# Side-chain swaps in a minibinder against a TnsA endonuclease domain

This site asks a binder to cover aromatic and aliphatic side chains while accommodating the lysines and polar backbone groups among them. The target is a TnsA endonuclease N-terminal domain-containing protein from a Candidatus Woesearchaeota archaeon, possibly a single domain of it. All structures and binding effects here are computed, not measured.

Target sequence: MYSIKSSKGTYKGNIGEFMFAQACKYVFITKFHGRHKYFPVIQKYLTEQQKEFLFTNWYSIDAIEVKFNEGVFLYEIKTQSHLNYRLPNWKPKATERSIKIYKEAKKLGFSVKLAIVELYNNWEYDIVIDDFSENLVCIDKAKKYDSAYSF

Starting binder, with 78 residues and three helices: MKNSELDKLYKEKNEILDEFLELIEEIKQAKYSGNKESMKKKVSKALKRASKIAKKSGDGRLVDIAIAFLEFYPFESI

Here is the predicted structure of the unmutated complex.
Amino acid sequence: MYSIKSSKGTYKGNIGEFMFAQACKYVFITKFHGRHKYFPVIQKYLTEQQKEFLFTNWYSIDAIEVKFNEGVFLYEIKTQSHLNYRLPNWKPKATERSIKIYKEAKKLGFSVKLAIVELYNNWEYDIVIDDFSENLVCIDKAKKYDSAYSF
Amino acid sequence: MKNSELDKLYKEKNEILDEFLELIEEIKQAKYSGNKESMKKKVSKALKRASKIAKKSGDGRLVDIAIAFLEFYPFESI
Repeated sequence: MYSIKSSKGTYKGNIGEFMFAQACKYVFITKFHGRHKYFPVIQKYLTEQQKEFLFTNWYSIDAIEVKFNEGVFLYEIKTQSHLNYRLPNWKPKATERSIKIYKEAKKLGFSVKLAIVELYNNWEYDIVIDDFSENLVCIDKAKKYDSAYSF
Repeated sequence: MKNSELDKLYKEKNEILDEFLELIEEIKQAKYSGNKESMKKKVSKALKRASKIAKKSGDGRLVDIAIAFLEFYPFESI
């Protein structure tokens, strides 16, 4: 089910997800690539438990990759902006809900990664991909901190 | 397992993303134009094209991505 209510301030996140999709040609970004169009094919590479999980949580996961003989990879994408050179003490953070979702994904056999997109002036960017760690700074109450950047 | 079906899906989605990259370049050039009226014309044209590309992806949220590029990069930072 699609929500038609737009997020009011996560322009930075939208850009980061697009940059990731540009850099990683075998990734489906769930914001771009709708469940109804892409899940029917992707599900053929999943166990039954993985199918139910991914269908249910499609829009809570940022990106999906099917690697031949390596399995299915799920990505959390975090975006940091360097446009104004005023990003004090930024670290990747995850809500308790997101951590729980990705923990369940690992139990079901998914590989779970963290992609950090660094945005610079002139639409330049870098991407770092690491394993998703349960030791990320947890935000017990989700905050839209990246939508509050105004420069 | 039918890897050819997945390969076709990757090719299609990458072609759509490549088309959207061309659109993002148009938005960049519009923001560097130095004339607000010319910029507004180019941006309007780019957003109409974003709507056409969104139909190919099966999800209208590509227009939201184009808007994000317009709003996140203010004039003075470009």

Each variant is made from, and compared with, the best design so far, called the baseline. Swapped residues always belong to the binder.

## Lys13 to Met, Lys56 to Glu, Leu62 to Met

Lys13 in helix 1 hydrogen-bonds to the backbone of target Lys25 and Val27, the Lys56 backbone bonds to target Lys37, and Leu62 touches target Phe32. The variant is a poorer predicted binder, with no reliable pose. Methionine cannot replace the lysine amine's hydrogen bonds, a possible cause that is not isolated.

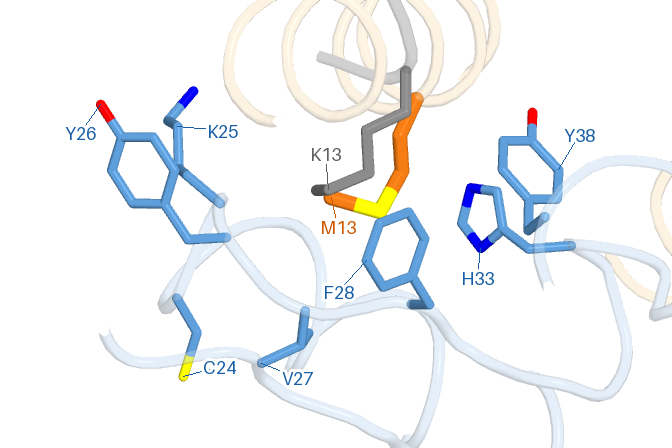
Lys13 to Met near target Lys25, Val27 and Phe28, with the old side chain gray, the new one orange and target residues blue. Dashes in these pictures mark polar contacts in a single prediction; only those that persist from model to model count as bonds in the text.

## Ile24 to Ala

Ile24 in helix 1 rests against target Phe18. Shortening it is predicted to be harmless, and the baseline stays. Alanine makes no lasting contact and binder Lys28 leaves target Trp123, suggesting that this packing is dispensable.

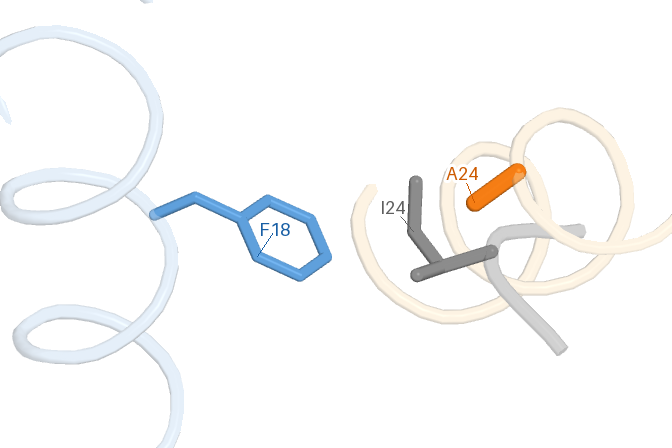
Ile24 to Ala beside target Phe18.

## Leu21 to Tyr

Leu21 in helix 1 touches target Phe18 and Gln22. With tyrosine, predicted binding is essentially unchanged. The ring keeps both partners and hydrogen-bonds to the glutamine, perhaps offset by packing lost at binder Ile24 and Phe72.

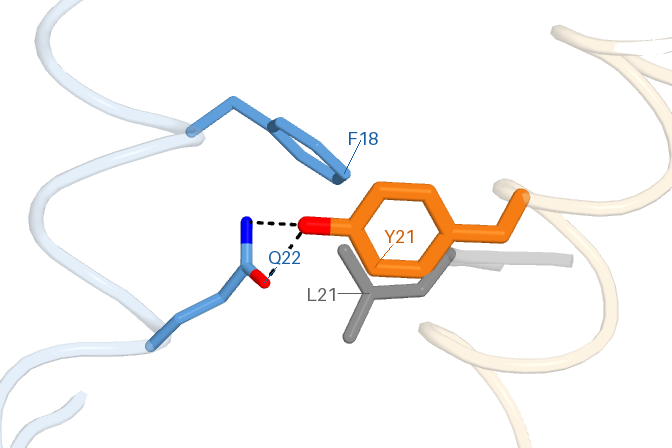
Leu21 to Tyr with target Phe18 and Gln22.

## Leu21 to Ile

The same leucine, against target Phe18 and Gln22, becomes its beta-branched isomer. The modelled interface holds level, so leucine stays. Ile21 keeps only target Gln22, and binder Ile24 also leaves target Phe18, implying some tolerance in how that ring is covered.

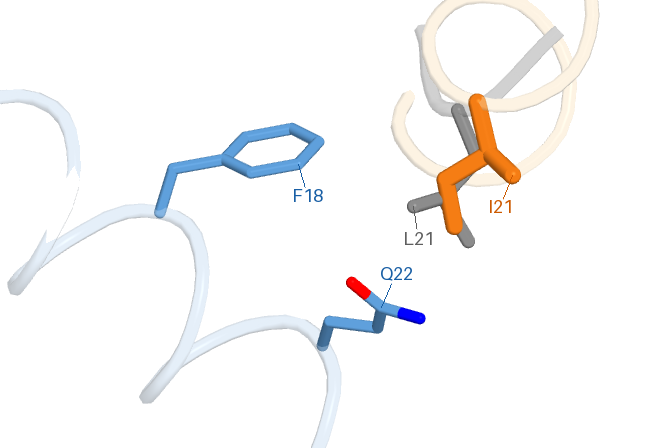
Leu21 to Ile with target Phe18 and Gln22.

## Met1 to Gly

The N-terminal Met1 lies against target Tyr45. Glycine brings a predicted gain and enters the baseline. It has no stable contact itself, but binder Lys2 now meets target Tyr45 and binder Asp7 reaches target Tyr26. Removing the side chain may let the start of helix 1 settle better.

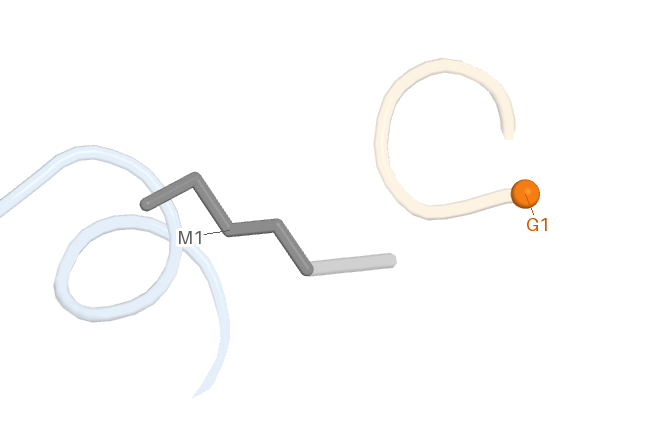
Met1 to Gly, with the old binder superposed on the new pose.

## Tyr10 to Glu, Glu12 to Ser, Ile24 to Val

In this baseline, Tyr10 touches target Lys25 and Tyr26, Glu12 forms a salt bridge with target Lys37, and Ile24 meets target Trp123. Together the swaps are predicted to destabilize the complex. All keep their partners, but the salt bridge becomes a hydrogen bond. Lost charge pairing or reduced nonpolar surface could be responsible.

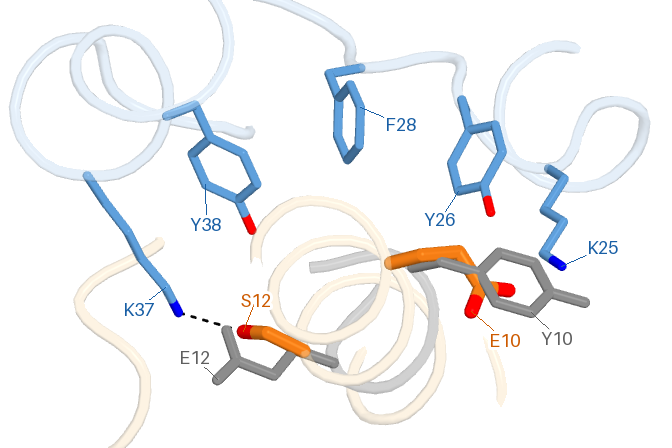
Tyr10 to Glu and Glu12 to Ser near target Lys25, Tyr26 and Lys37.

## Ala68 to Ser, Tyr73 to Ile

Ala68 in helix 3 touches target Tyr11 and Ile15, while loop residue Tyr73 contacts the target from Tyr120 to Trp123. The pair is predicted to be harmless and is not retained. In a shifted pose, Ser68 hydrogen-bonds to target Asn14 and Ile73 keeps only target Trp123, so opposing effects may cancel.

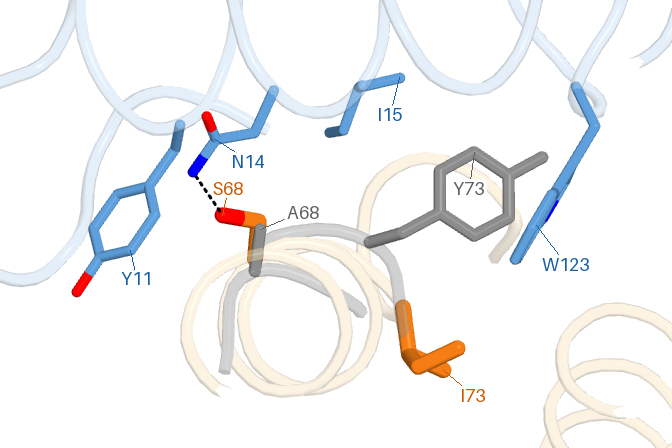
Ala68 to Ser and Tyr73 to Ile near target Asn14 and Trp123, with the old binder overlaid on the new pose.

## Glu5 to Ala, Asp64 to Leu, Ala68 to Val

Glu5 pairs with target Lys44, Asp64 grazes target Tyr11 and Asn14, and Ala68 sits against target Tyr11 and Ile15. The modelled interface deteriorates. The pose moves, the salt bridge disappears, Leu64 meets target Tyr2, and Val68 has no steady partner. Valine may be too bulky here, although its effect is not separated from the others.

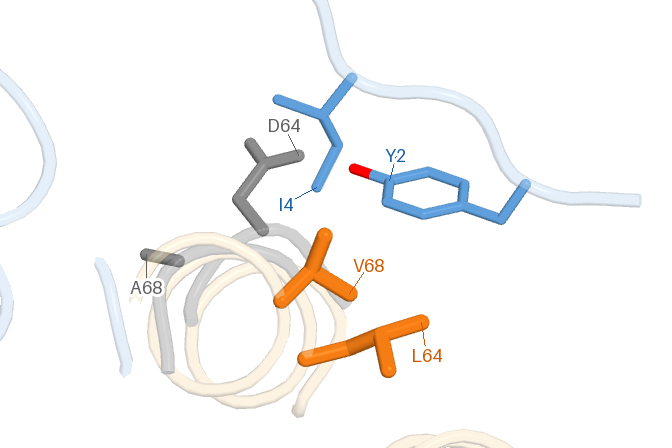
Asp64 to Leu and Ala68 to Val near target Tyr2 and Ile4, with the old binder overlaid on the new pose.

## Leu17 to Gly, Ala68 to Ser

Leu17 in helix 1 contacts target Phe18, Ala21 and Gln22, and Ala68 contacts target Tyr11 and Ile15. The predicted gain is large, and both swaps are carried forward. Gly17 only skims the target, while Ser68 preserves alanine's packing and hydrogen-bonds to target Asn14. Binder Lys31 also reaches target Trp123. Serine gave no net gain alongside Ile73, so the room freed at position 17 may matter, but neither swap is tested alone.

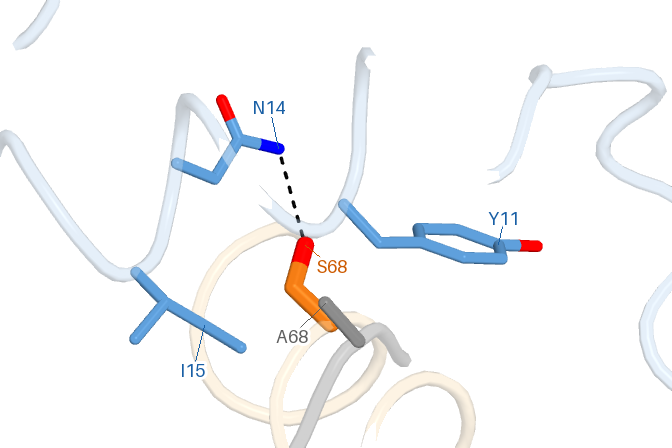
Ala68 to Ser among target Tyr11, Asn14 and Ile15.

## Asn35 to Asp, Gly60 to Glu, Leu62 to Gln

Loop residue Asn35 and helix 3 residues Gly60 and Leu62 have no persistent target contacts in this baseline. The modelled interface improves greatly, and all three swaps are kept. Only Gln62 engages the target, lying against its Phe32 and hydrogen-bonding to that residue's backbone. This bond may contribute, as may added negative charge facing a lysine-rich site or a helix steadied by replacing glycine.

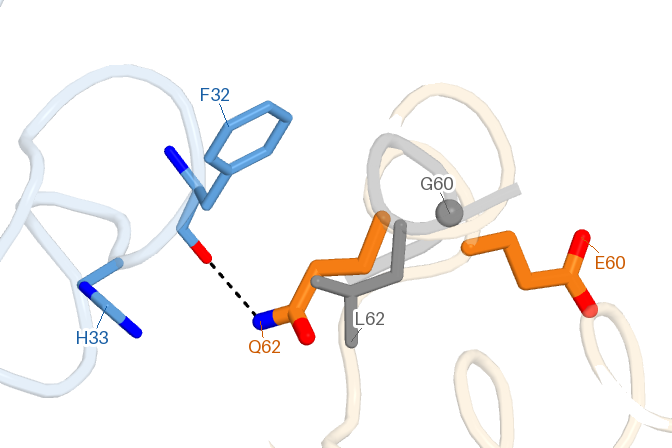
Leu62 to Gln and Gly60 to Glu with target Phe32 and His33.

## Leu9 to Met, Phe72 to Asp

Leu9 in helix 1 touches target Phe28, Tyr38 and Val41. Phe72 in helix 3 nestles among target Lys8, Lys12, Ile15, Leu83 and Leu119. A large predicted loss follows. Met9 retains leucine's partners, whereas Asp72 merely brushes target Lys8, making the missing ring the likelier cause.

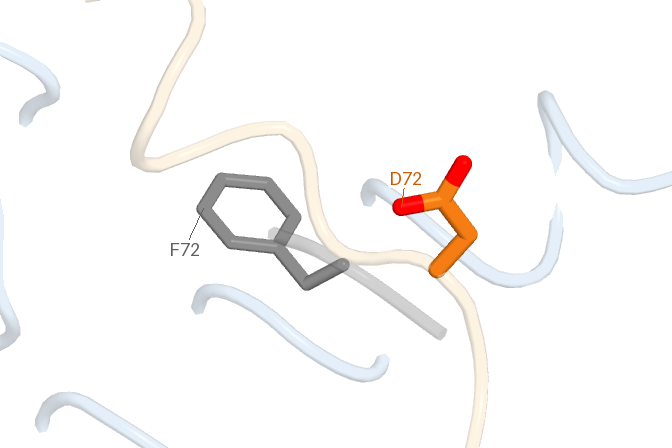
Phe72 to Asp, with the old binder superposed on the new pose.

## Glu71 to Gln, Phe72 to Asp

Glu71 lies against target Tyr11, next to the largely nonpolar pocket holding Phe72. This variant is a far poorer predicted binder. The pose changes, with Gln71 at target Tyr2 and Asp72 at target Tyr11. Leaving the pocket empty plausibly unseats helix 3.

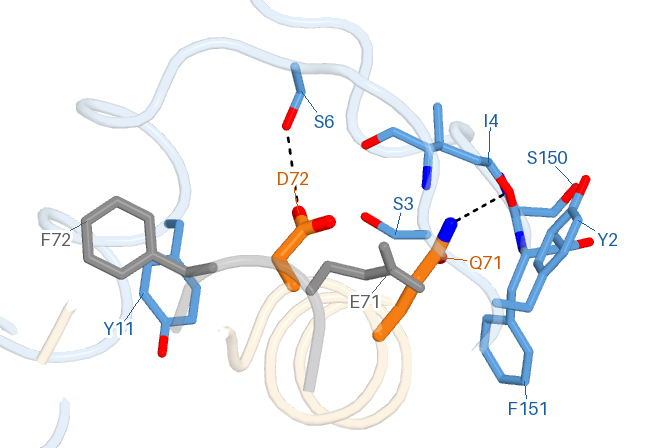
Glu71 to Gln and Phe72 to Asp near target Tyr2 and Tyr11, with the old binder overlaid on the new pose.

## Phe72 to Asp

Only Phe72 changes, removing the ring from target Ile15, Leu83, Leu119 and the adjacent lysines. The swap is predicted to be very harmful. Aspartate touches only target Ile15, and a short carboxylate probably can neither fill the pocket nor repay the cost of shedding water. This swap alone suffices for a large predicted loss.

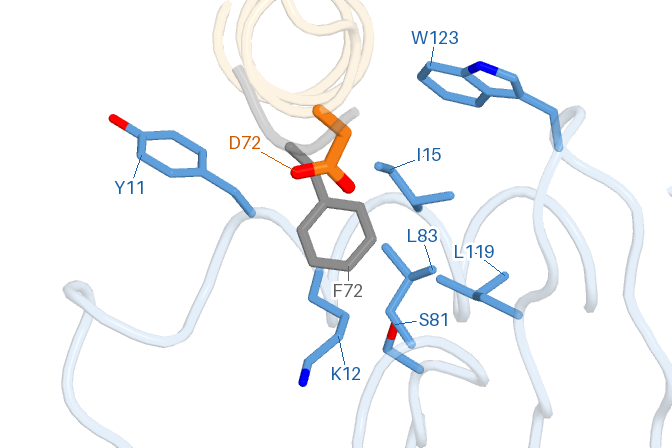
Phe72 to Asp among target Lys12, Ile15, Leu83 and Leu119.

## Asn14 to Arg

The binder's Asn14, in helix 1, hydrogen-bonds to the backbone of target Lys25. Arginine leaves predicted binding about the same and is not adopted. It only grazes target Gln22, but binder Leu6 and Asp7 pick up target Tyr26, which may compensate.

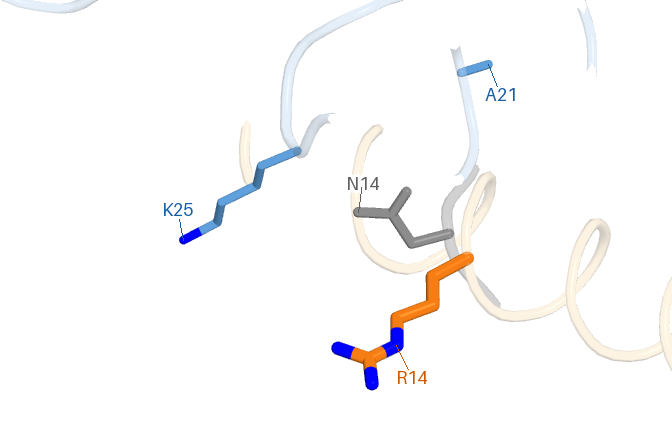
Asn14 to Arg near target Ala21 and Lys25.

## Phe69 to Leu, Glu71 to Gln, Phe75 to Glu

Phe69 in helix 3 contacts target Ile15, Phe18, Met19 and Trp123. Glu71 touches target Tyr11, and loop residue Phe75 has no regular partner. The combination is predicted to destabilize the complex severely. Leu69 loses target Phe18 and Met19, while Gln71 keeps its contact and Glu75 gains a salt bridge to target Lys8. Reduced packing at position 69 is a plausible but unisolated cause.

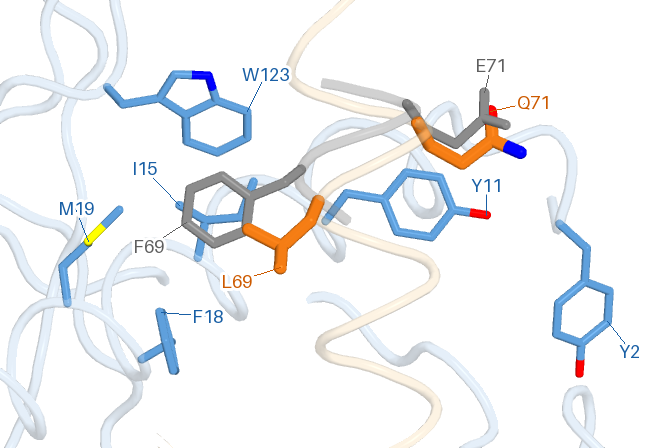
Phe69 to Leu and Glu71 to Gln with target Tyr11, Ile15, Phe18, Met19 and Trp123.

## Leu9 to Met, Phe72 to Asp, Phe75 to Glu

Leu9 sits against target Phe28, Tyr38 and Val41, Phe72 occupies its pocket, and Phe75 lacks a lasting contact. The modelled interface deteriorates sharply. In the altered pose, Met9 stays packed, Asp72 scarcely reaches target Tyr11, and Glu75 finds no partner. The accompanying swaps evidently cannot make up for removing Phe72.

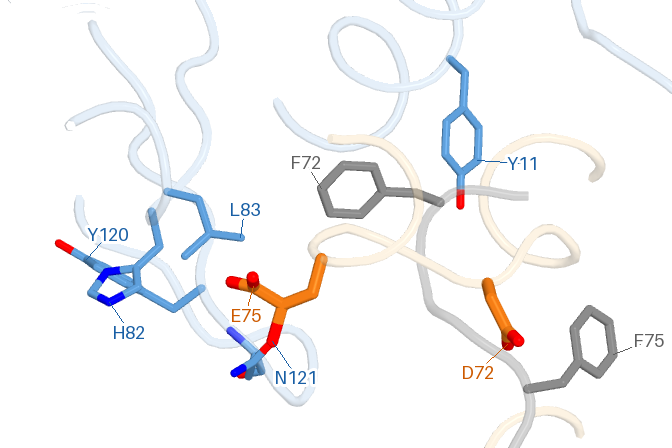
Phe72 to Asp and Phe75 to Glu near target Tyr11 and Leu83, with the old binder overlaid on the new pose.

## Tyr10 to Ala, Lys40 to Glu

Tyr10 lies along target Tyr26 to Phe28 and hydrogen-bonds to the backbone of target Tyr26 and Val66. Lys40 in helix 2 makes no steady contact. The swaps are predicted to be harmless, and the baseline stands. Ala10 touches target Lys25 and Tyr26, and binder Leu6 and Asp7 also engage that tyrosine, possibly making up for the lost ring.

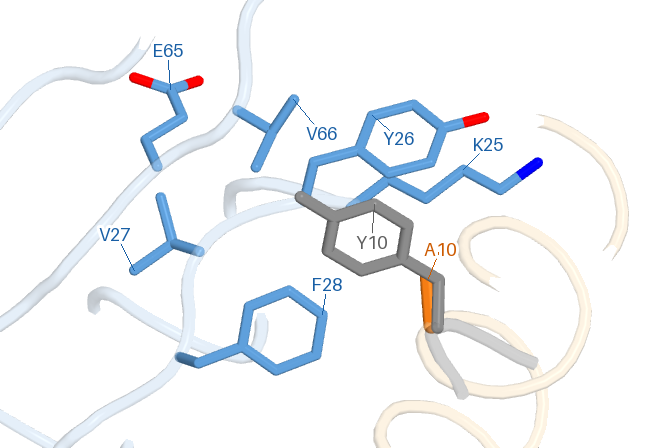
Tyr10 to Ala near target Lys25, Tyr26, Phe28 and Val66.

## The resulting design and what the predictions favor

The best design carries Met1 to Gly, Leu17 to Gly, Asn35 to Asp, Gly60 to Glu, Leu62 to Gln and Ala68 to Ser. It is a far better predicted binder than the start, with a confidently modelled interface.

Final sequence: GKNSELDKLYKEKNEIGDEFLELIEEIKQAKYSGDKESMKKKVSKALKRASKIAKKSGDERQVDIAISFLEFYPFESI

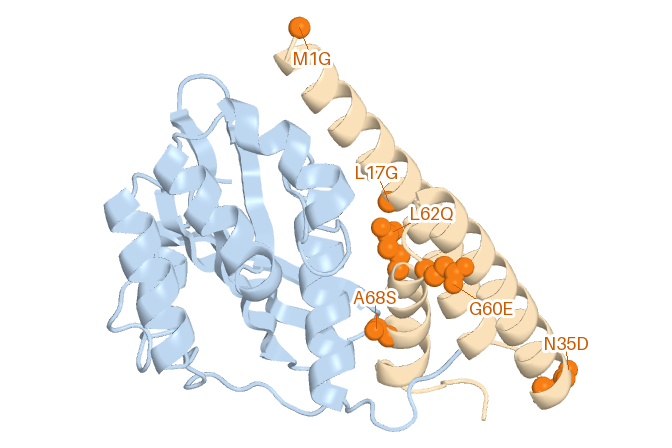
The final complex, with the target pale blue, the binder pale orange and side chains that differ from the start as orange spheres.

The predictions favor large nonpolar side chains on helix 3. The clearest case is binder Phe72 against target Ile15, Leu83 and Leu119, with less direct support for binder Phe69 against target Phe18, Met19 and Trp123. They also favor a combination of neutral hydrogen-bonding groups at binder positions 62 and 68, glycines at 1 and 17, and acids at 35 and 60, although only Gly1 is tested alone.

On helix 1, the modelled interface uses Leu6 and Leu9 to cover target Phe28 and Val41, Glu5 and Glu12 to pair with target lysines, and Lys13 to bond to the target backbone. Binder positions 10, 14, 21 and 24 tolerate some change. The predictions argue most firmly against aspartate at 72 and, from combined swaps only, against shrinking Phe69, placing valine at 68 or removing the charges at 5, 12 and 13.